An antibody Fv against a ribonuclease P protein

The target was the protein component of ribonuclease P, the enzyme that trims precursor tRNAs, from Lentisphaerota. The site took in the ends of two helices, neighbouring loops and strands, and a proline-rich tail.

Target sequence: MKRQLRKPDKLRFKSEFDQVRLDGTKLVGPSMLLVYAPAPDDLLRCGVICGKKYSLLSVKRNRARRLCWESFRLLKEYLPVVRLVLIPRRRMEKYKRQDVTREMAGLLAKAGLIPAGPAESPPEC

Starting antibody: VH: QVQLVQSGAEVKKPGASVKVSCKASGYTFLSGDINWVRQAPRQGLEWMGMINPRNGKPRYAQKFKDRVTMTRDTSTSTVYMELSSLRSEDTAVYYCARRDIGDDGGPGFAYWGQGTLVTVSS VL: DIVMTQTPLSLSVTPGQPASISCRSSESLVDSGGDNWLYWYLHKPGQPPQLLIYLASNRASGVPDRFSGSGSGTDFTLKISRVEAEDVGVYYCMQQSLFLITFGGGTKVEIK

Co-folded model of the target and the binder:
């Protein structure tokens, strides 16, 4: 019997998001909330929640999701097994991808989830 | 409770290699980097490198880059540090260490193995 | 690499008196958010190092309040308000920047 693997990068199910909400630790940045939780399935995965509370305009919501996902892809190599949920805040409308990545890296580093602690983002960001 | 348990003391001849193990328990092994730090007699602490247990990707201090290999075995929750081309200057106690995750203790090394004495003598 | 310089190399202290240890880095350790990536450890021979201070000024869990850290940028200080016999050992500063970790040379603290 072939075991189907989900894409290792994404949280897919409401139950996974609910587990992060219940078990997670919230990190607050100027442009995002970042919640991290233990990963019961031993996989590194990320979810992005960006609804109409962020913006009524789908173009703005899609941009925020893209900035979060691009930032996660750049930081993924340094992350341990953990579940992450990224929740953009309105200030992200004013941010470039580099600003979002720097903020995300800083939050993760202070939580001890990545080894970086620089004045800048990790190498290659 | 987090524990890091290292392999026992070793005696080696110059030119040989040594492989020290560090077994993790009391937390999810894949949830954080393992670092290696040594202290030679009458010397200070020296960081050698780290490994991400999730993907096995190491980063090495420049001094050791050509002689050190760090690996992990996820099935046994164990990381390994192998140092080759041993010299008498490599006589030291070797420690594995990891950071506390969360708001307490910050990203400093809060958890250390008991240390492994490696003696290099002719 | 970032060079970490500690002074003094050794310190002999009368019990109950204060001690002060300096650490200087060759590059600034402050991040864009104002946090300093500087750590202090106590190492007693035969035991693993013990984390005392993280991010320049925060005491680790279980560390007595007679230990305090201060400083910013390139200059940092560890203070022990009243040295006790159990505080004997070698104190190290450590920096973490861009996945690179460097220890200072150490400061030996003894009771006279």
């Amino acid at each position: 019997m072939k075991r189907q693997l989900r894409k290792p990068d994404k949280l897919r199910f409401k139950s996974e998001f609910d587990q992060v909400r219940l078990d997670g630790t919230k990190l607050v940045g100027p442009s995002m909330l970042l919640v991290y939780a233990p990963a019961p399935d031993d996989l590194l995965r990320c979810g992005v929640i960006c609804g109409k509370k962020y913006s009524l305009l789908s173009v703005k919501r899609n941009r925020a999701r893209r900035l979060c996902w691009e930032s996660f892809r750049l930081l993924k190599e340094y992350l341990p097994v953990v579940r992450l949920v990224l929740i953009p805040r309105r200030r992200m409308e004013k941010y470039k991808r580099q600003d979002v990545t720097r903020e995300m890296a800083g939050l993760l580093a202070k939580a001890g989830l990545i080894p970086a602690g620089p004045a800048e983002s990790p190498p290659e960001c | 409770q987090v524990q890091l348990v290292q392999s026992g003391a070793e005696v080696k001849k110059p030119g040989a290699s040594v492989k020290v193990s560090c077994k993790a328990s009391g937390y999810t092994f894949l949830s954080g980097d393992i670092n290696w730090v040594r202290q030679a007699p009458r010397q200070g602490l020296e960081w050698m490198g780290m490994i991400n247990p999730r993907n096995g990707k190491p980063r090495y201090a420049q001094k050791f880059k050509d002689r050190v290999t760090m690996t992990r075995d996820t099935s046994t929750s164990t990381v390994y540090m192998e140092l080759s081309s041993l010299r008498s200057e490599d006589t030291a106690v070797y420690y594995c260490a990891r950071r506390d995750i969360g708001d307490d203790g910050g990203p400093g090394f809060a958890y250390w193995g008991q240390g492994t004495l490696v003696t290099v003598s002719s | 690499d970032i060079v970490m310089t500690q002074t003094p190399l050794s310190l002999s202290v009368t019990p109950g008196q204060p001690a002060s240890i300096s650490c200087r880095s060759s590059e600034s350790l402050v991040d864009s958010g104002g946090d300093n990536w500087l750590y202090w450890y106590l190492h007693k021979p035969g035991q693993p190092p013990q984390l005392l201070i993280y991010l320049a000024s925060n005491r680790a869990s279980g560390v007595p309040d007679r230990f305090s850290g201060s400083g910013s940028g390139t200059d940092f200080t560890l203070k022990i308000s009243r040295v006790e016999a159990e505080d004997v050992g070698v104190y190290y500063c450590m920096q973490q920047s861009l996945f690179l970790i460097t220890f200072g040379g150490g400061t030996k603290v003894e009771i006279k």

All structures and verdicts on binding were computed, and none was checked by experiment. Numbering is sequential along each chain; H: and L: mark the antibody's heavy and light chains, and target residues have no prefix. Each mutant was built on and compared with the best design so far, the incumbent.

The first mutant combined H:p.Asn52Trp, H:p.Arg54Val and H:p.Lys57Arg, and gave a large predicted loss. H:Asn52 and H:Arg54 had hydrogen-bonded to the backbone around Lys76, Glu77 and Leu79. Tryptophan instead lay against Tyr78 and Pro115, valine hardly reached Glu77, and the antibody shifted. H:Arg57 preserved the salt bridge to Glu77 but approached the similarly charged Arg3. The missing backbone bonds probably mattered, though no change was isolated.

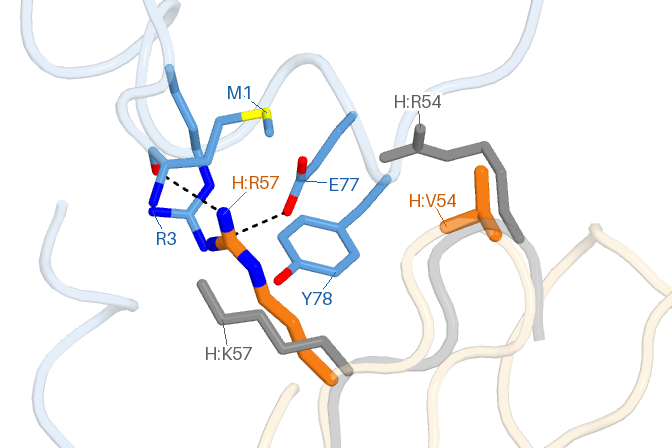
H:p.Arg54Val and H:p.Lys57Arg near Arg3, Glu77 and Tyr78, the old binder overlaid on the new pose, with old side chains gray, new ones orange and target residues blue. In every panel, a dashed line is a polar contact in that particular model; the text goes by what most predictions agree on, which may be fewer bonds.

H:p.Met50Gln left the prediction essentially unchanged. Glutamine rested on Pro115 as methionine had, suggesting that a polar side chain of similar length could serve. Methionine stayed.

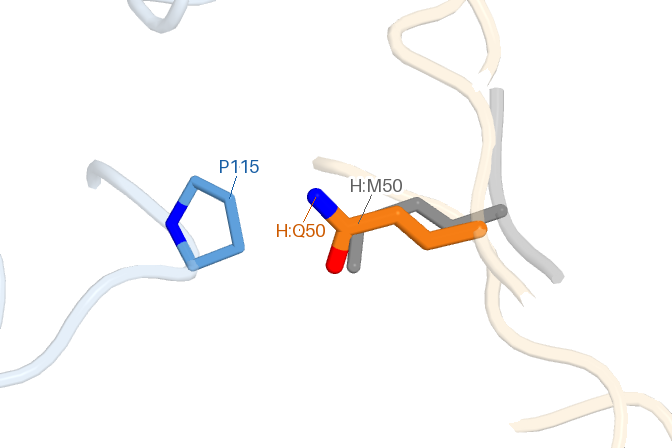
H:p.Met50Gln beside Pro115.

H:p.Asn52Leu, H:p.Arg59Asn and L:p.Val30Phe together brought a large predicted loss, with no reliable placement of the antibody. Of the original residues, only H:Asn52 had engaged the target appreciably. Leucine's side chain cannot hydrogen-bond to the backbone of Glu77 and Leu79, making it the likeliest suspect.

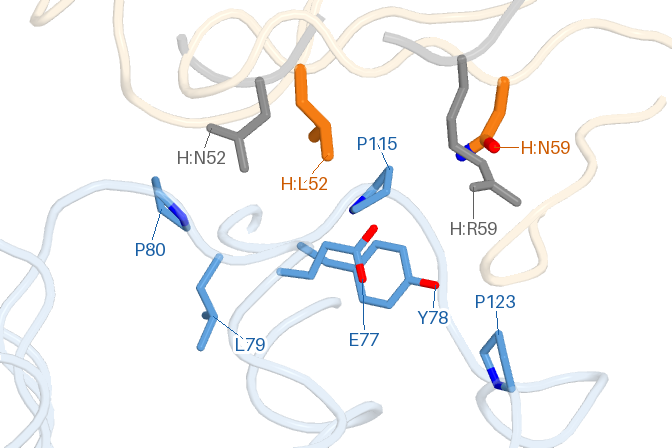
H:p.Asn52Leu and H:p.Arg59Asn near Glu77, Tyr78 and Leu79.

With H:p.Asp103Trp, L:p.Ser32Tyr and L:p.Phe99Arg, the predicted loss was also large. L:Phe99 had nestled among Tyr78, Pro115, Ala116, Pro122 and Pro123; arginine traded that mostly nonpolar contact for a salt bridge to Glu120. L:Tyr32 met Arg102, H:Trp103 only grazed Thr25, and L:Asp31 lost its salt bridge to Lys110. The new contacts apparently could not repay those surrendered.

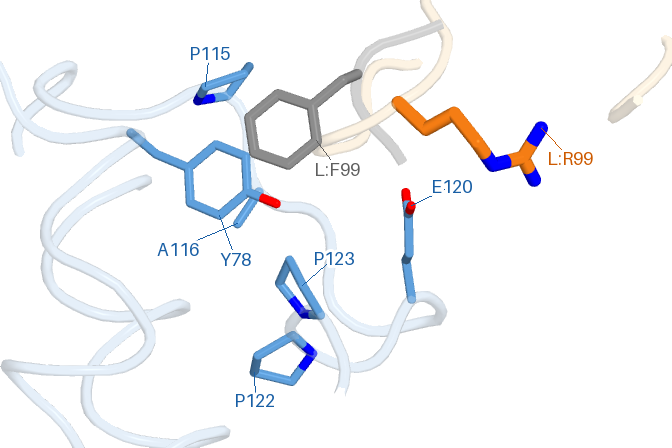
L:p.Phe99Arg among Tyr78, Pro115, Glu120 and Pro123.

H:p.Arg59Trp was predicted to be neutral and was not kept. Tryptophan leaned on Tyr78, which arginine had merely brushed, but the extra contact brought no evident benefit.

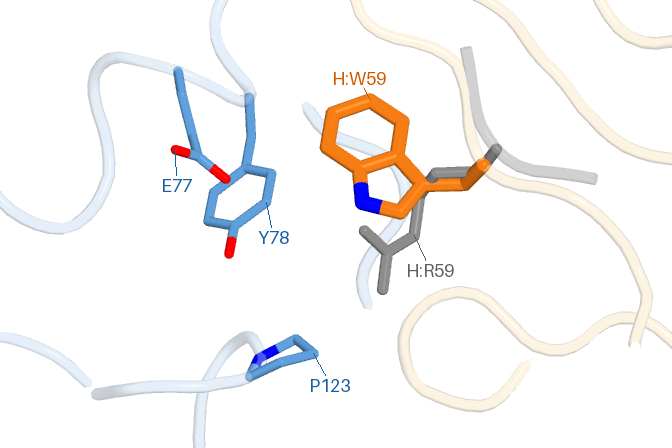
H:p.Arg59Trp near Glu77, Tyr78 and Pro123.

H:p.Asn55Tyr alone caused a large predicted loss and left no trustworthy model of the complex. The asparagine had hydrogen-bonded to the backbone of Glu77. Presumably the much longer tyrosine could not reproduce that close polar fit.

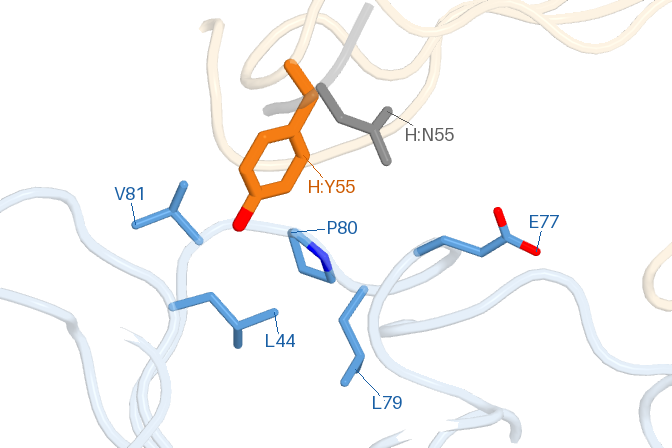
H:p.Asn55Tyr near Leu44, Glu77 and Leu79.

H:p.Asp33Tyr produced a predicted gain and became the incumbent. Aspartate had simply lain against Pro115. Tyrosine kept that contact, packed against Tyr78 and hydrogen-bonded to its backbone, while the light chain gained bonds to the backbone of Pro115 and Ala116. A ring tipped with a hydrogen-bond donor plausibly suited this patch better than a negative charge.

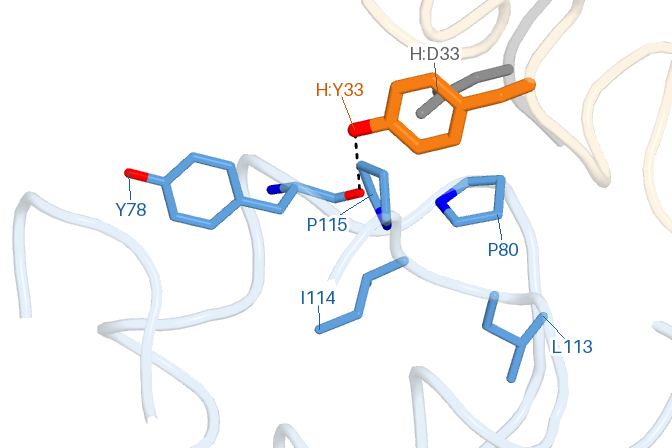
H:p.Asp33Tyr beside Tyr78, Pro80 and Pro115.

On that background, L:p.Trp37Tyr made little predicted difference, and tryptophan stayed. The smaller ring held on to Ala116, Gly117 and Pro118 but let go of Ala109 and Lys110, so tryptophan's full reach seemed dispensable.

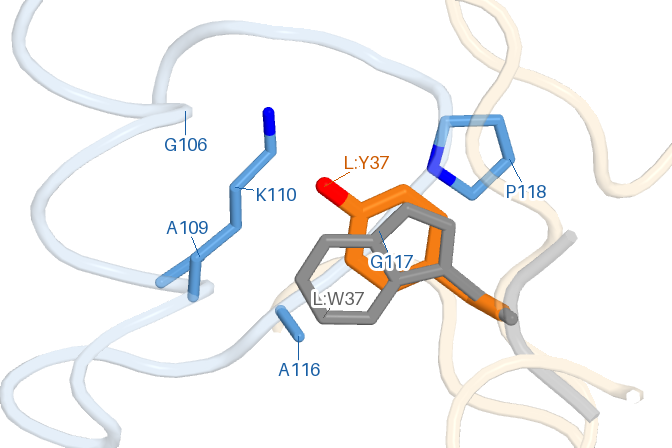
L:p.Trp37Tyr with Ala109, Lys110, Ala116 and Pro118.

Combining H:p.Arg54Tyr, L:p.Asp35Ser and L:p.Trp37Arg led to a large predicted loss, without a dependable pose. H:Arg54 had stretched across Leu44, Pro80 and Val81 while bonding to the backbone of Lys76 and Leu79. The light-chain changes removed an acidic partner of Lys110 and replaced a neighbouring ring with a positive charge. Any of these could have been responsible.

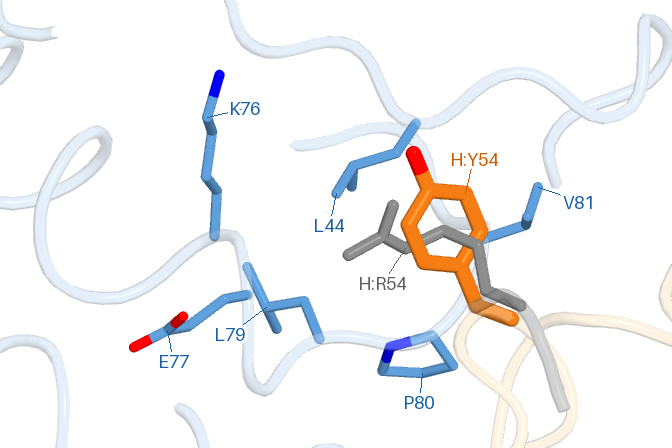
H:p.Arg54Tyr near Leu44, Lys76, Leu79 and Val81.

H:p.Thr28Asn, H:p.Gly105Pro and L:p.Gln96Asp yielded a predicted gain, and all passed into the incumbent. H:Asn28 hydrogen-bonded to Asp42, which threonine had scarcely touched, and H:Pro105 met Lys110, where glycine had made no lasting contact. Nearby, H:Gly102 and H:Asp103 gained bonds to Tyr36 and Thr25. L:Asp96, however, gave up glutamine's contact with Pro115 and bond to Ala116. The credit could not be assigned to any one change.

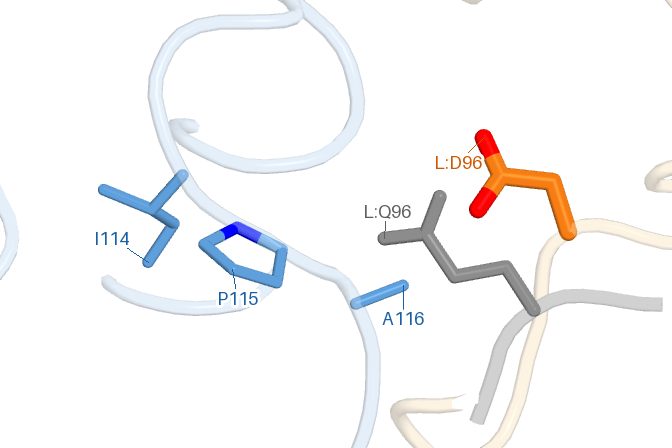
L:p.Gln96Asp beside Ile114, Pro115 and Ala116.

For H:p.Arg99Tyr, the result was a large predicted loss and no convincing pose. The arginine had only skimmed Gly112, so its target contacts did not explain this.

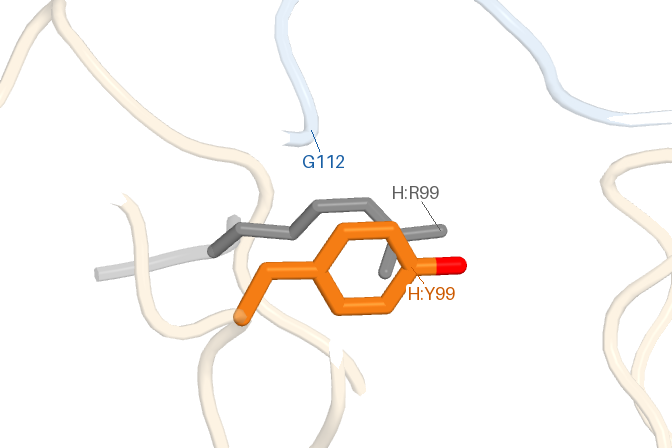
H:p.Arg99Tyr near Gly112.

The mutant carrying H:p.Gly32Thr, H:p.Tyr33Phe and L:p.Leu98Pro suffered a large predicted loss. Phenylalanine lay against Tyr78 and Pro115 but lacked the hydroxyl that had bonded to the Tyr78 backbone. H:Thr32 remained at the fringe of Pro80, and L:Pro98 settled against Ala116 and Gly117. The hydroxyl may have mattered, but removing a glycine or adding a proline can also strain a loop.

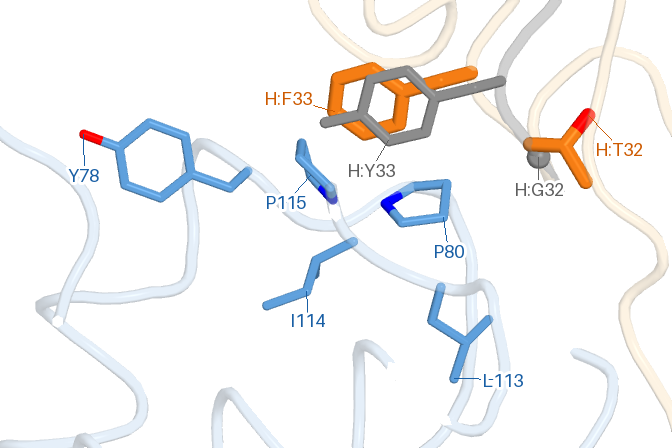
H:p.Tyr33Phe and H:p.Gly32Thr near Tyr78, Pro80 and Pro115.

H:p.Arg99Phe, L:p.Ser97Arg and L:p.Leu98Gln amounted to a predicted loss. All three positions had been marginal contacts. Now H:Phe99 pressed on Gly112 and L:Arg97 paired with Glu120, while L:Gln98 stayed peripheral. H:Ile101 and H:Pro107 both lost touch with Gly112, so the ring may have displaced its own loop neighbours.

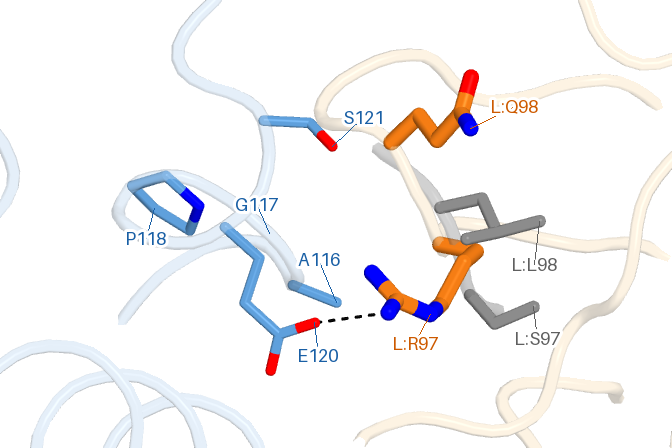
L:p.Ser97Arg and L:p.Leu98Gln near Ala116, Pro118 and Glu120.

H:p.Asp103Lys brought neither predicted gain nor loss and was set aside. The hydrogen bond to Thr25 vanished and lysine found no stable partner, implying that this bond contributed little.

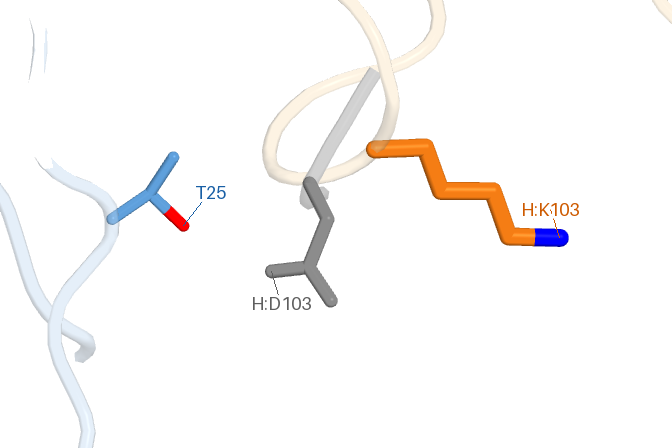
H:p.Asp103Lys near Thr25.

After H:p.Pro105Ala, the prediction stayed about level and the incumbent stood. Alanine lacked proline's contact with Lys110, and the backbone bond between H:Gly106 and Lys110 disappeared too. Proline itself therefore seemed unnecessary for the earlier gain.

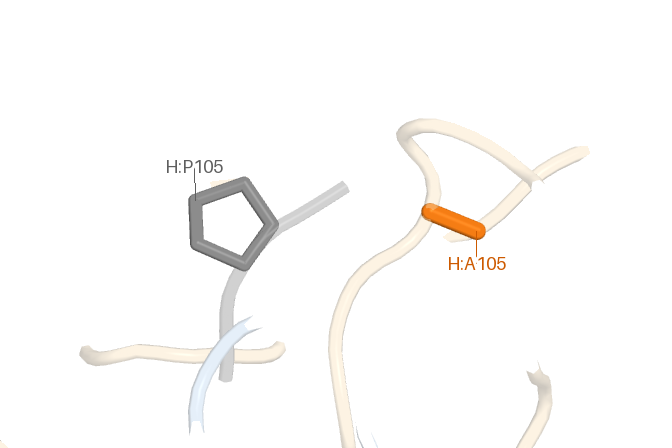
H:p.Pro105Ala, the old binder overlaid on the new pose, with no target residue near enough to draw.

H:p.Pro107Val resulted in a predicted loss. Proline had sat against Ala111 and Gly112, whereas valine made no persistent contact, and H:Ile101 also came away from Gly112. The rigid ring may have both fitted this surface and shaped the loop.

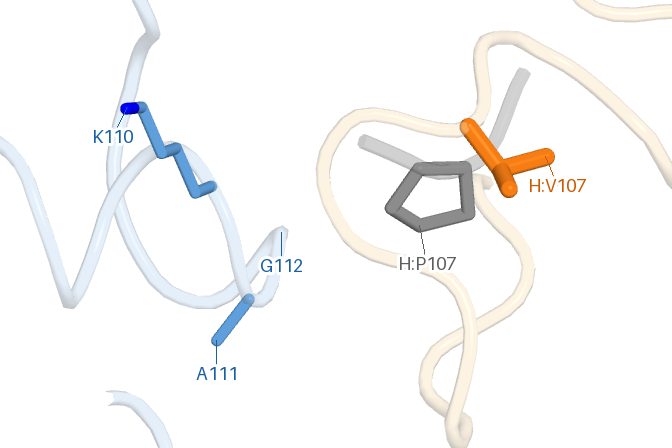
H:p.Pro107Val beside Lys110, Ala111 and Gly112.

The best design overall carried H:p.Thr28Asn, H:p.Asp33Tyr, H:p.Gly105Pro and L:p.Gln96Asp. It showed a large predicted gain over the start, with a confidently modelled interface.

Final antibody: VH: QVQLVQSGAEVKKPGASVKVSCKASGYNFLSGYINWVRQAPRQGLEWMGMINPRNGKPRYAQKFKDRVTMTRDTSTSTVYMELSSLRSEDTAVYYCARRDIGDDPGPGFAYWGQGTLVTVSS VL: DIVMTQTPLSLSVTPGQPASISCRSSESLVDSGGDNWLYWYLHKPGQPPQLLIYLASNRASGVPDRFSGSGSGTDFTLKISRVEAEDVGVYYCMQDSLFLITFGGGTKVEIK

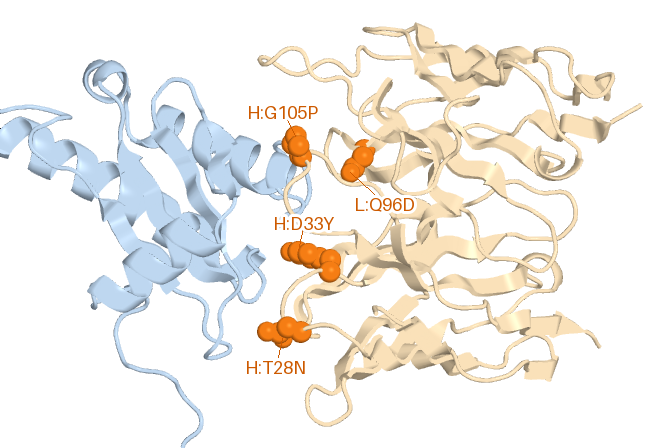
The final complex, with the target pale blue, the antibody pale orange and side chains that differ from the start as orange spheres.

The predictions favored a binder that satisfied the target's exposed backbone from Lys76 to Leu79, using compact amides at H:Asn52 and H:Asn55, a long donor at H:Arg54, and a hydroxyl-bearing ring at H:Tyr33 that also covered Pro115. Single changes supported H:Tyr33 and H:Asn55 directly, as they did keeping H:Arg99 and H:Pro107 near Gly112. Evidence for an aromatic L:Phe99 along the tail, and for acidic L:Asp31 and L:Asp35 beside Lys110, came only from contacts and combined changes.

The predictions tolerated the substitutions tried at H:Met50, H:Arg59, H:Asp103 and H:Pro105, and a smaller ring at L:Trp37. They disfavored mutants that put hydrophobic or aromatic side chains in place of H:Asn52, H:Arg54 or H:Asn55, or an aromatic ring in place of H:Arg99, and those that exchanged close packing for a salt bridge to Glu120.